# Substitutions in a nanobody against precorrin-2 dehydrogenase

The target was precorrin-2 dehydrogenase from *Absicoccus porci*, possibly just one domain of it.

Target sequence: MSYFSLMIDLDQKQVLIIGGQKTALRKAHQLKQFGADIHIISETICDQLRSYPYEIRSVKPSDICSRYDLIIAATNQREVNAWIAQMCKQERILVNVVDDPALCTFIFPAILKQDDVIVGIS

Starting nanobody, numbered sequentially along the chain: QVQLVESGGGLVQAGASLRLSCAASGSISSDRTGIMGWYRQAPGKQRELVAAINAADDYANYADSVKGRFTISRDRAKNMVYLQMNSLKPEDTAVYYCNFLRLIGDDDEESWGQGTQVTVSS

Structure prediction before any mutation:
Amino acid sequence: MSYFSLMIDLDQKQVLIIGGQKTALRKAHQLKQFGADIHIISETICDQLRSYPYEIRSVKPSDICSRYDLIIAATNQREVNAWIAQMCKQERILVNVVDDPALCTFIFPAILKQDDVIVGIS
Amino acid sequence: QVQLVESGGGLVQAGASLRLSCAASGSISSDRTGIMGWYRQAPGKQRELVAAINAADDYANYADSVKGRFTISRDRAKNMVYLQMNSLKPEDTAVYYCNFLRLIGDDDEESWGQGTQVTVSS
């Protein structure tokens, strides 16, 4: 593992979140705080995720494409998450797989934000 | 914690319009990430989402049953959220609740208003 810390400007970056439950919602909230454009794909969606652009369906290979700057795999199916991560690596898209750090190509630090000061802790 | 107060409910005839208002107090600013929403609960039914607006960019989504008839909007300067309800039907009869949700770090913040009754007679 050779992670390097970067500060990325997320304003208007396109983020796909695949998953429909509280973990997906928390990631959506976190990223939206920094101006990301969030898109949700899941077979089921909690009500609060309906406040983001969403599609109720299964993810398909064509969804894993370079229109997205980041992809979050947050399904409850490990094989689906692994498949998403493999596709992201092929397409050179940064991927976070919830609860599977071995499949991630980026991770979320603990974020402390006050006004224009941002601190990431990992 | 955010406090929410709904107003604008009442008894109307089918086909009429109503505008619900939700005044938010506490530490809400135009820069804060969160979701404001309107939910409704008819007698004997579960509470359901009607419309949601993302506080960051005013992106709005609607339940299928109200799409094209209802509009959610906000006034950032006054910390107000509105639900414009046009072409009201008897099946829109319910108690309408304003909701605020923000998920940041380990601290969740969710607030509900006390509700305002909307009754649509045929």

All structures and binding changes here were computed by a structure prediction model, and none was measured.

## Step 1: N54→T

The model predicted that N54→T, in the binder's CDR2, weakened the interface. Threonine kept the position polar but replaced an amide with a shorter, branched side chain. Neither design could be placed reliably on the target, so no contact explained the difference. The starting sequence remained the baseline, the best design so far, on which each variant was built.

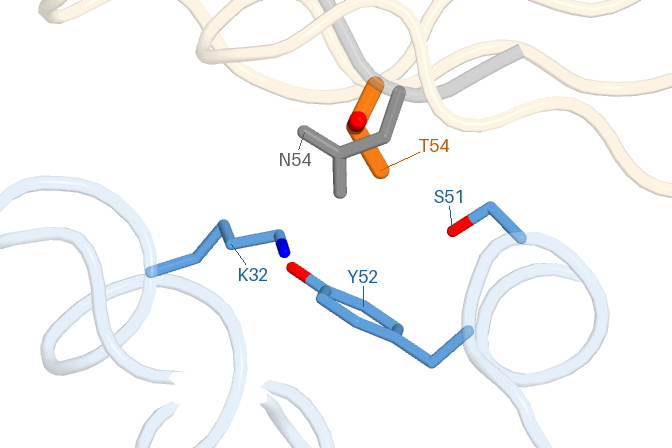
N54→T near target K32, S51 and Y52, with the old side chain in gray, the new one in orange and the target's residues in blue. Each close-up shows one of several predicted models, with close polar atoms joined by dashes; the text goes by what most predictions agree on, which may be fewer bonds.

## Step 2: L103→Q

With L103→Q in CDR3, predicted binding dropped. A hydrophobic side chain became a polar one, which generally costs more to bury. The binder's position was uncertain in both versions, so this was only a possible reason, and L103 stayed.

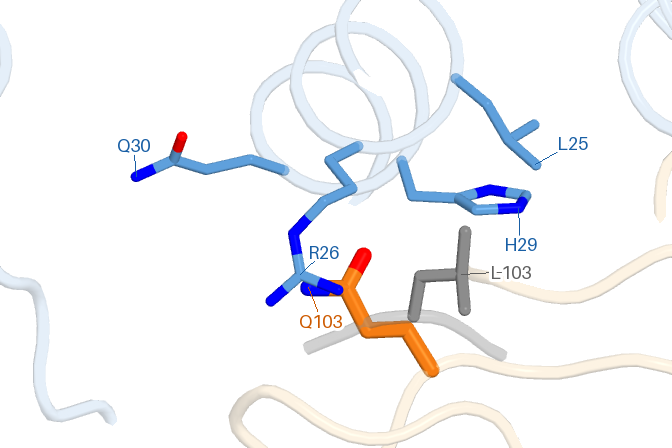
L103→Q near target L25, R26, H29 and Q30.

## Step 3: Y59→D

The Y59→D variant's modelled grip on the target was looser than before. This CDR2 substitution traded a broad aromatic ring for a small, charged group. With no dependable complex to inspect, the cause was unclear, and the tyrosine was kept.

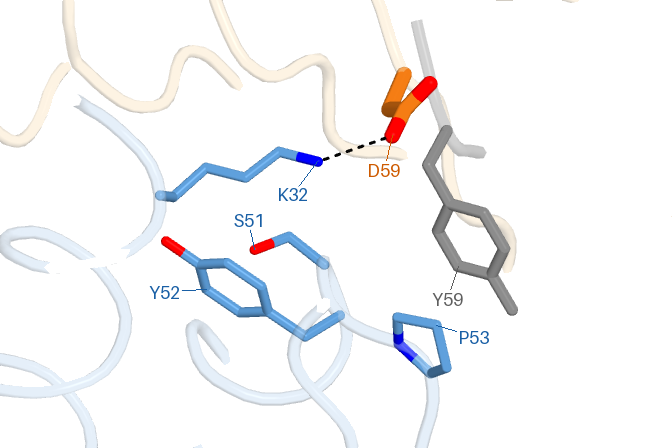
Y59→D beside target K32, S51, Y52 and P53.

## Step 4: T33→V + N54→D + Y59→I

T33→V + N54→D + Y59→I probably made a worse binder, according to the model. The set removed a hydroxyl from CDR1, added a negative charge to CDR2 and replaced a CDR2 ring with a branched chain. The binder still had no settled position, and the three effects could not be separated. None of the substitutions was carried forward.

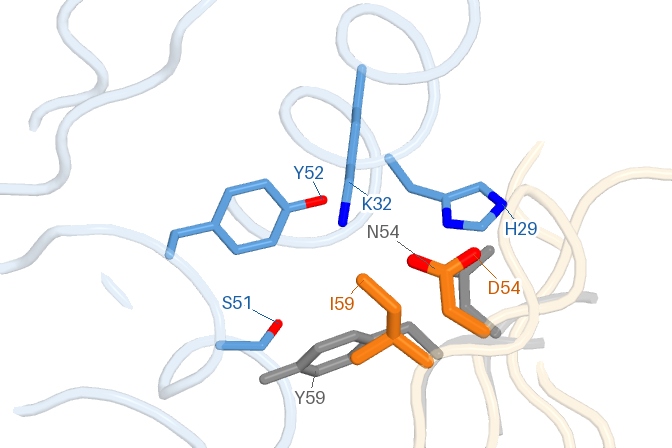
N54→D and Y59→I near target H29, K32, S51 and Y52, with the old binder laid onto the new pose.

## Step 5: L101→D

Once L101→D was introduced in CDR3, the binder was expected to hold the target more loosely. Aspartate is close to leucine in shape but charged, and hard to bury without a partner. No reliable contacts were available to test that explanation, and the baseline stood.

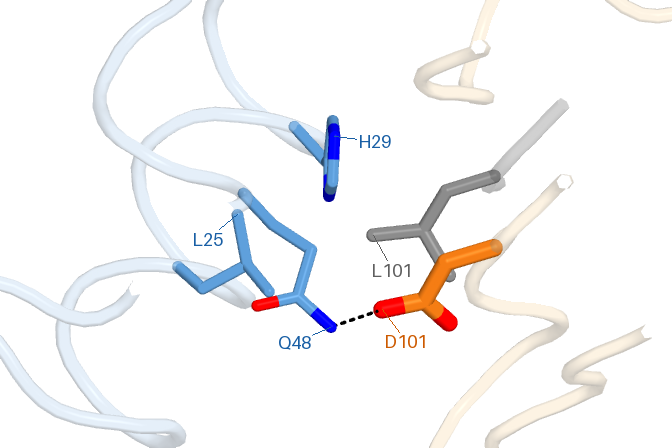
L101→D near target L25, H29 and Q48.

## Step 6: Y59→V

The model indicated that Y59→V weakened the interface. Valine kept this CDR2 position hydrophobic but offered much less surface than tyrosine. Together with the aspartate result, this suggested that the large ring mattered, although the binding arrangement was still unresolved. Y59 stayed.

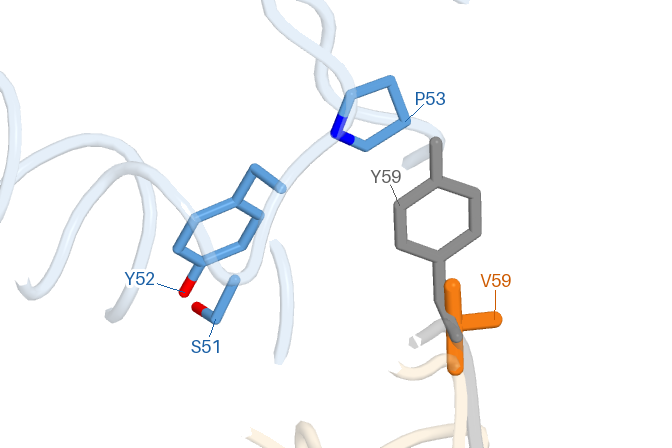
Y59→V beside target S51, Y52 and P53.

## Step 7: N61→Y

With N61→Y in CDR2, predicted binding rose. For the first time the model placed the binder with some confidence, and the new tyrosine lay against target R50, in a helix, and target Y54, in a strand. An aromatic ring suits both an arginine's flat end and another ring, so it may have helped anchor the binder. The variant became the baseline.

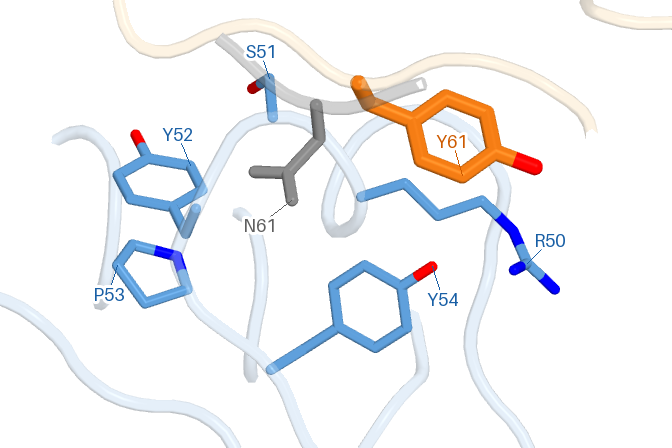
N61→Y beside target R50, S51, Y52, P53 and Y54.

## Step 8: N54→W

The N54→W variant's predicted grip was far looser than before. In the baseline, this CDR2 asparagine formed a hydrogen bond to the backbone of target S51. With tryptophan, the model could no longer settle on a complex.

The bulky ring probably did not fit where a small amide had been. Size could not be the whole explanation, since the small threonine had also done worse, which pointed to the amide's particular reach and bonding geometry. N54 was kept.

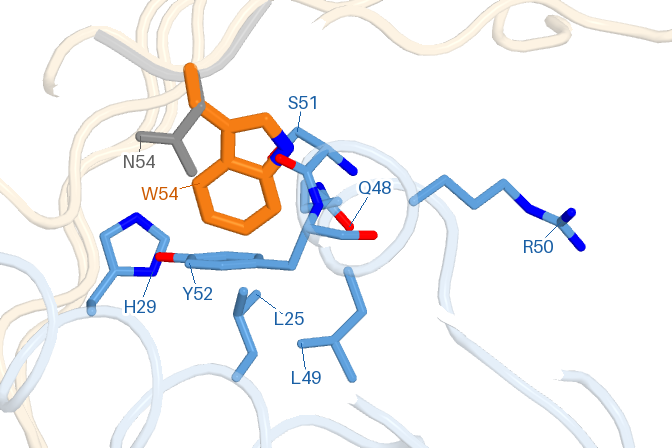
N54→W near target H29, Q48, S51 and Y52, with the variant laid onto the earlier design's pose.

## Step 9: T33→S

T33→S in CDR1 was probably a neutral change for predicted binding. The binder's threonine had rested against target Q33, whereas serine, one methyl group smaller, only grazed target H29 and Q33. That methyl apparently contributed little. With no clear gain, the baseline kept T33.

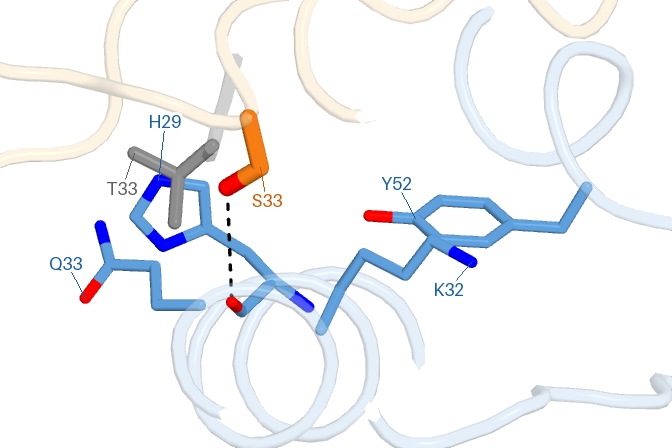
T33→S beside target H29, K32, Q33 and Y52.

## Step 10: R32→Y

With R32→Y in CDR1, the binder was expected to bind about as before. The arginine had only brushed target D11, Q33 and G35, and the tyrosine made no consistent contact, as would be expected of a peripheral position.

Elsewhere, binder Y39 and E110 gained hydrogen bonds to target D47 and Q48, respectively, while binder I35 lost contact with target H29 and S51. These shifts may have offset one another. The substitution was not adopted.

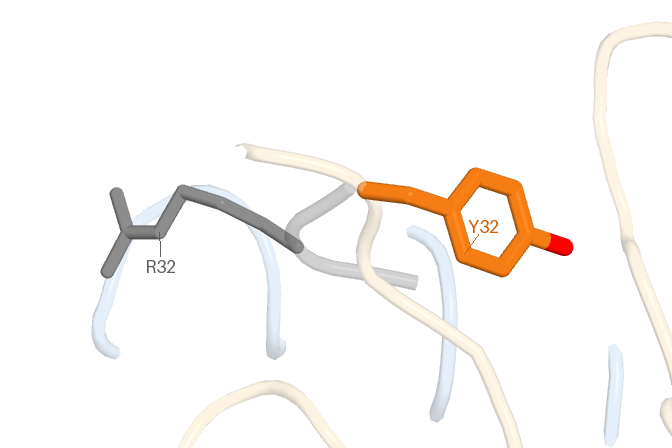
R32→Y with the old binder laid onto the new pose and no target residue close enough to be drawn.

## Step 11: L103→R

The model predicted that L103→R greatly weakened the interface. The CDR3 leucine had nestled against K22, L25, R26 and H29, along one face of a target helix. With arginine, no reliable placement remained.

That face is positively charged, so repulsion was plausible. Neutral glutamine had also done worse, however, suggesting that the loss of hydrophobic contact mattered too. The baseline was unchanged.

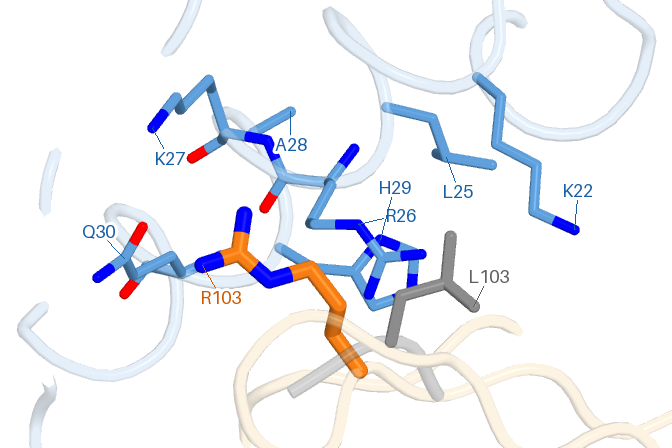
L103→R near target K22, L25, R26 and H29, with the variant laid onto the earlier design's pose.

## Step 12: T33→D + Y61→N + L101→Y

Given T33→D + Y61→N + L101→Y, predicted binding rose. In CDR1, D33 formed hydrogen bonds to target H29 and Q33, where threonine had simply leaned on Q33. In CDR2, the restored N61 gave up the ring's contacts with target R50 and Y54 and formed a hydrogen bond to the R50 backbone. In CDR3, Y101 kept leucine's contact with target Q48 and also reached target L25.

Binder E110 gained a hydrogen bond to target Q48, while binder I35 lost target H29 and binder L103 lost target L25. Better polar pairing at 33 and a longer reach at 101 were both plausible contributors, but neither was isolated. All three substitutions entered the baseline, so the once helpful Y61 was not essential in this new setting.

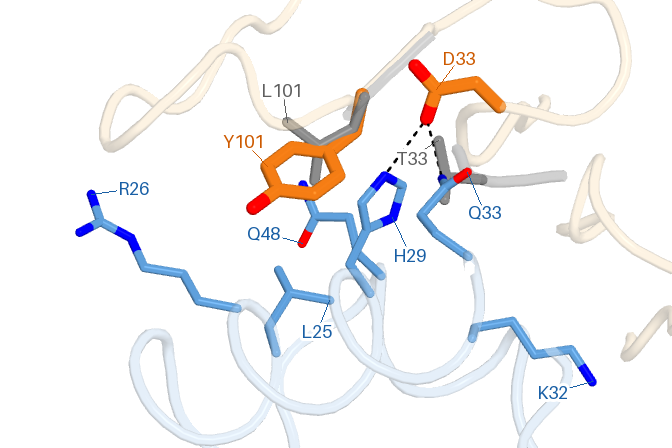
L101→Y and T33→D among target L25, R26, H29, K32, Q33 and Q48.

## Step 13: L103→F

The L103→F variant's modelled grip was tighter than before. In the baseline, this CDR3 leucine touched target R26 and H29. Phenylalanine kept both and extended to target L25. Its flat, nonpolar ring probably covered the helix face better, since it can lie against leucine, histidine and the stem of an arginine.

Binder Y39, in the framework, gained a hydrogen bond to target D47. The variant improved despite losing the hydrogen bond from binder N61 to the target R50 backbone and a salt bridge from binder D108 to target R26. F103 was carried forward.

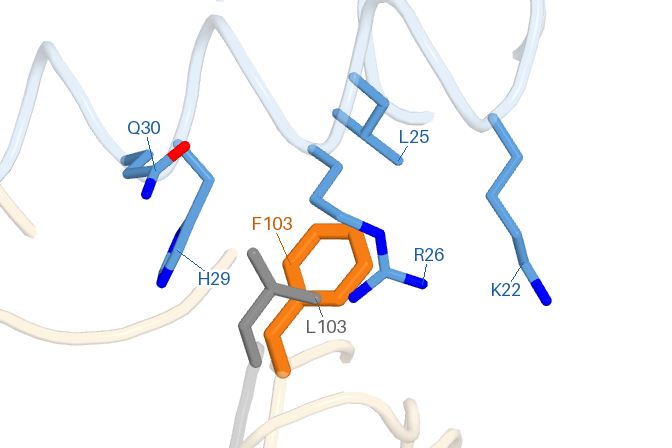
L103→F beside target K22, L25, R26, H29 and Q30.

## Step 14: D108→R

D108→R in CDR3 probably made a much worse binder, by the model's estimate. The aspartate had formed a salt bridge with target K22, and with arginine the binder could no longer be positioned with confidence. Reversing the charge likely turned attraction to this basic helix into repulsion. D108 stayed.

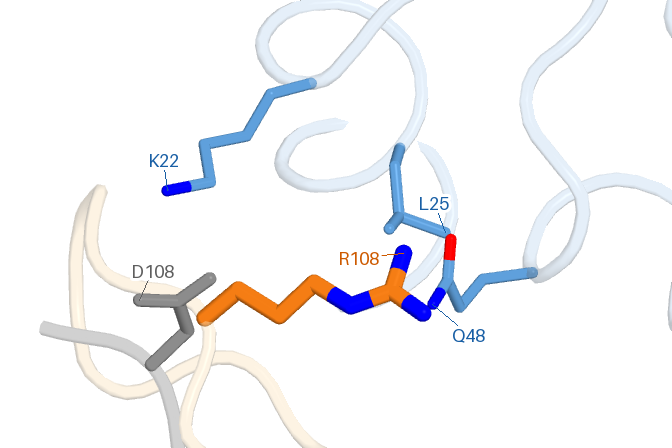
D108→R near target K22, L25 and Q48, with the variant laid onto the earlier design's pose.

## Step 15: Y59→L

Once Y59→L was introduced, the binder was expected to hold the target far more loosely. The CDR2 tyrosine had covered target S51 and the adjoining loop residues Y52 and P53, whereas leucine made no lasting contact. Binder N54 also lost a hydrogen bond and close contact with target S51, and binder Y39 lost its bond to target D47.

New contacts from binder N61 to target S51 and from binder F103 to target K22 did not compensate. Aspartate, valine and leucine had each now done worse here, suggesting that this loop called for a broad ring and that hydrophobicity alone was not enough. Y59 was retained.

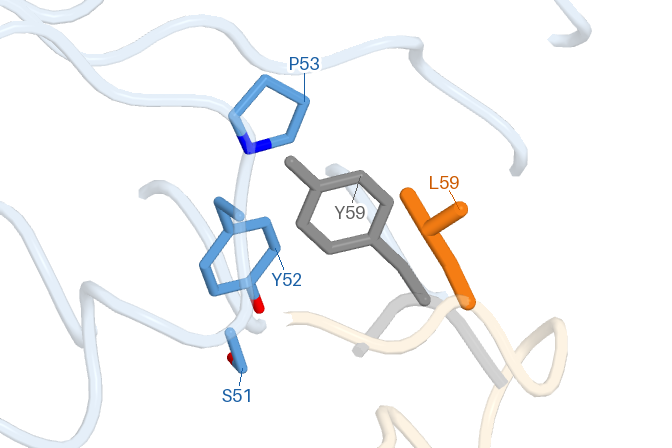
Y59→L beside target S51, Y52 and P53.

## Step 16: D33→T + I35→V + Y101→L

The model predicted that D33→T + I35→V + Y101→L sharply weakened the interface. In CDR1, T33 touched target H29 and Q33 but lacked aspartate's hydrogen bond to H29, while the smaller V35 kept isoleucine's contacts with target Q48 and S51. In CDR3, L101 still met target Q48 but no longer reached L25.

Binder Y39 lost its bond to target D47, while binder N54 gained contact with target Y52 and binder F103 with target K22. The result was consistent with D33 or Y101 being valuable, but both were reverted together and V35 may also have contributed. The set was discarded.

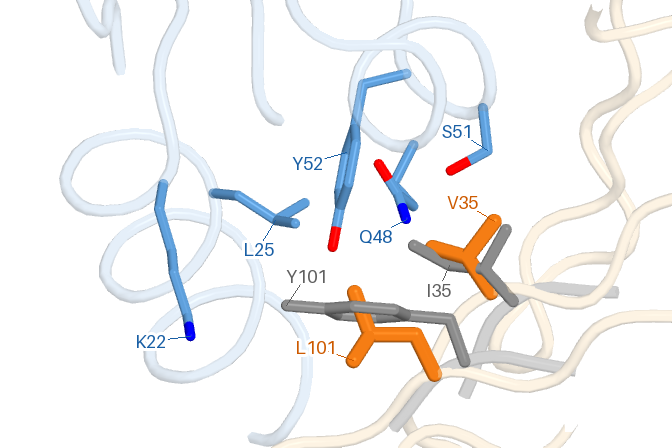
I35→V and Y101→L among target K22, L25, Q48, S51 and Y52.

## Step 17: Y101→D

With Y101→D, predicted binding dropped steeply. The CDR3 tyrosine had spanned target L25 and Q48, which sit on separate helices, and the aspartate variant had no dependable placement. A short, charged side chain probably could neither bridge that distance nor suit the nonpolar L25. This agreed with the earlier L101→D result, and Y101 stayed.

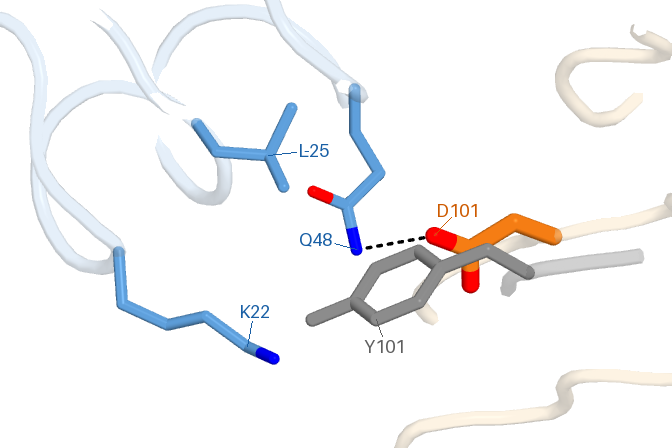
Y101→D near target K22, L25 and Q48, with the variant's new side chain shown in place of the old.

## Step 18: F103→D

The F103→D variant's predicted grip was much looser than before. Of the CDR3 ring's contacts with target L25, R26 and H29, aspartate kept only H29. The hydrogen bond from the backbone of binder D106 to target R26 also disappeared.

A negative charge might seem suited to a basic helix, but glutamine, arginine and aspartate all did worse here than the nonpolar residue they replaced. The position evidently needed hydrophobic coverage, and F103 was kept.

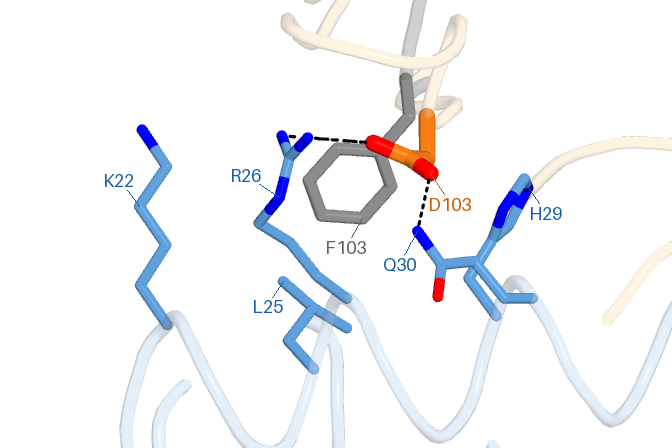
F103→D beside target K22, L25, R26, H29 and Q30.

## The final design

The best design was the one from step 13, which differed from the start by T33→D + L101→Y + L103→F. Its predicted binding was far better than that of the starting nanobody, although the modelled interface was only moderately confident.

Final sequence: QVQLVESGGGLVQAGASLRLSCAASGSISSDRDGIMGWYRQAPGKQRELVAAINAADDYANYADSVKGRFTISRDRAKNMVYLQMNSLKPEDTAVYYCNFYRFIGDDDEESWGQGTQVTVSS

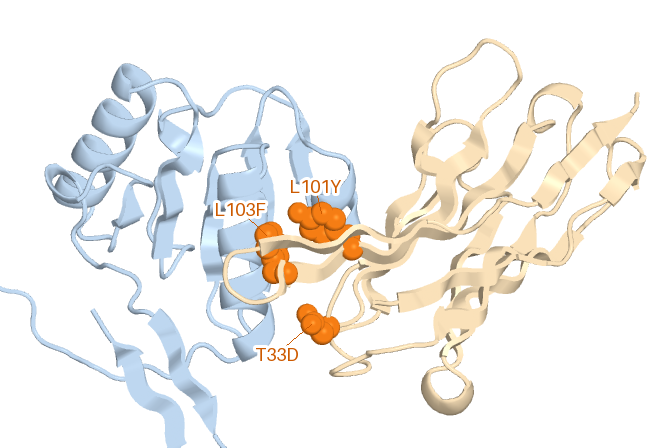
The final complex, with the target in pale blue, the binder in pale orange and the side chains that differ from the start as orange spheres.

## What this target wants from a binder

The predictions favored aromatic side chains at three binder positions: F103 across target L25, R26 and H29, Y101 between target L25 and Q48, and Y59 over target S51, Y52 and P53. Single substitutions supported the rings at 103 and 59 most directly, while tyrosine's advantage over leucine at 101 was seen only in combinations.

Around these rings, the predictions favored well-placed polar groups, especially binder D108 opposite target K22 and the compact amide of binder N54 against target S51. Binder D33 bonded to target H29, though its contribution was never isolated.

Other modelled contacts were not tested individually. Binder A56 and D57 met target K32, with D57 forming a salt bridge. Binder Y39, E110 and the D106 backbone formed hydrogen bonds to target D47, Q48 and R26, respectively. Binder I35, L49 and A52 lined the target helix running from D47 to S51.

The predictions argued against polar or charged residues at binder position 103, aspartate at 101, smaller nonaromatic residues at 59, threonine or tryptophan at 54, and a positive charge at 108. Overall, they favored rings on the target's exposed helix and loop surfaces, with acidic side chains placed where they could pair with its lysines.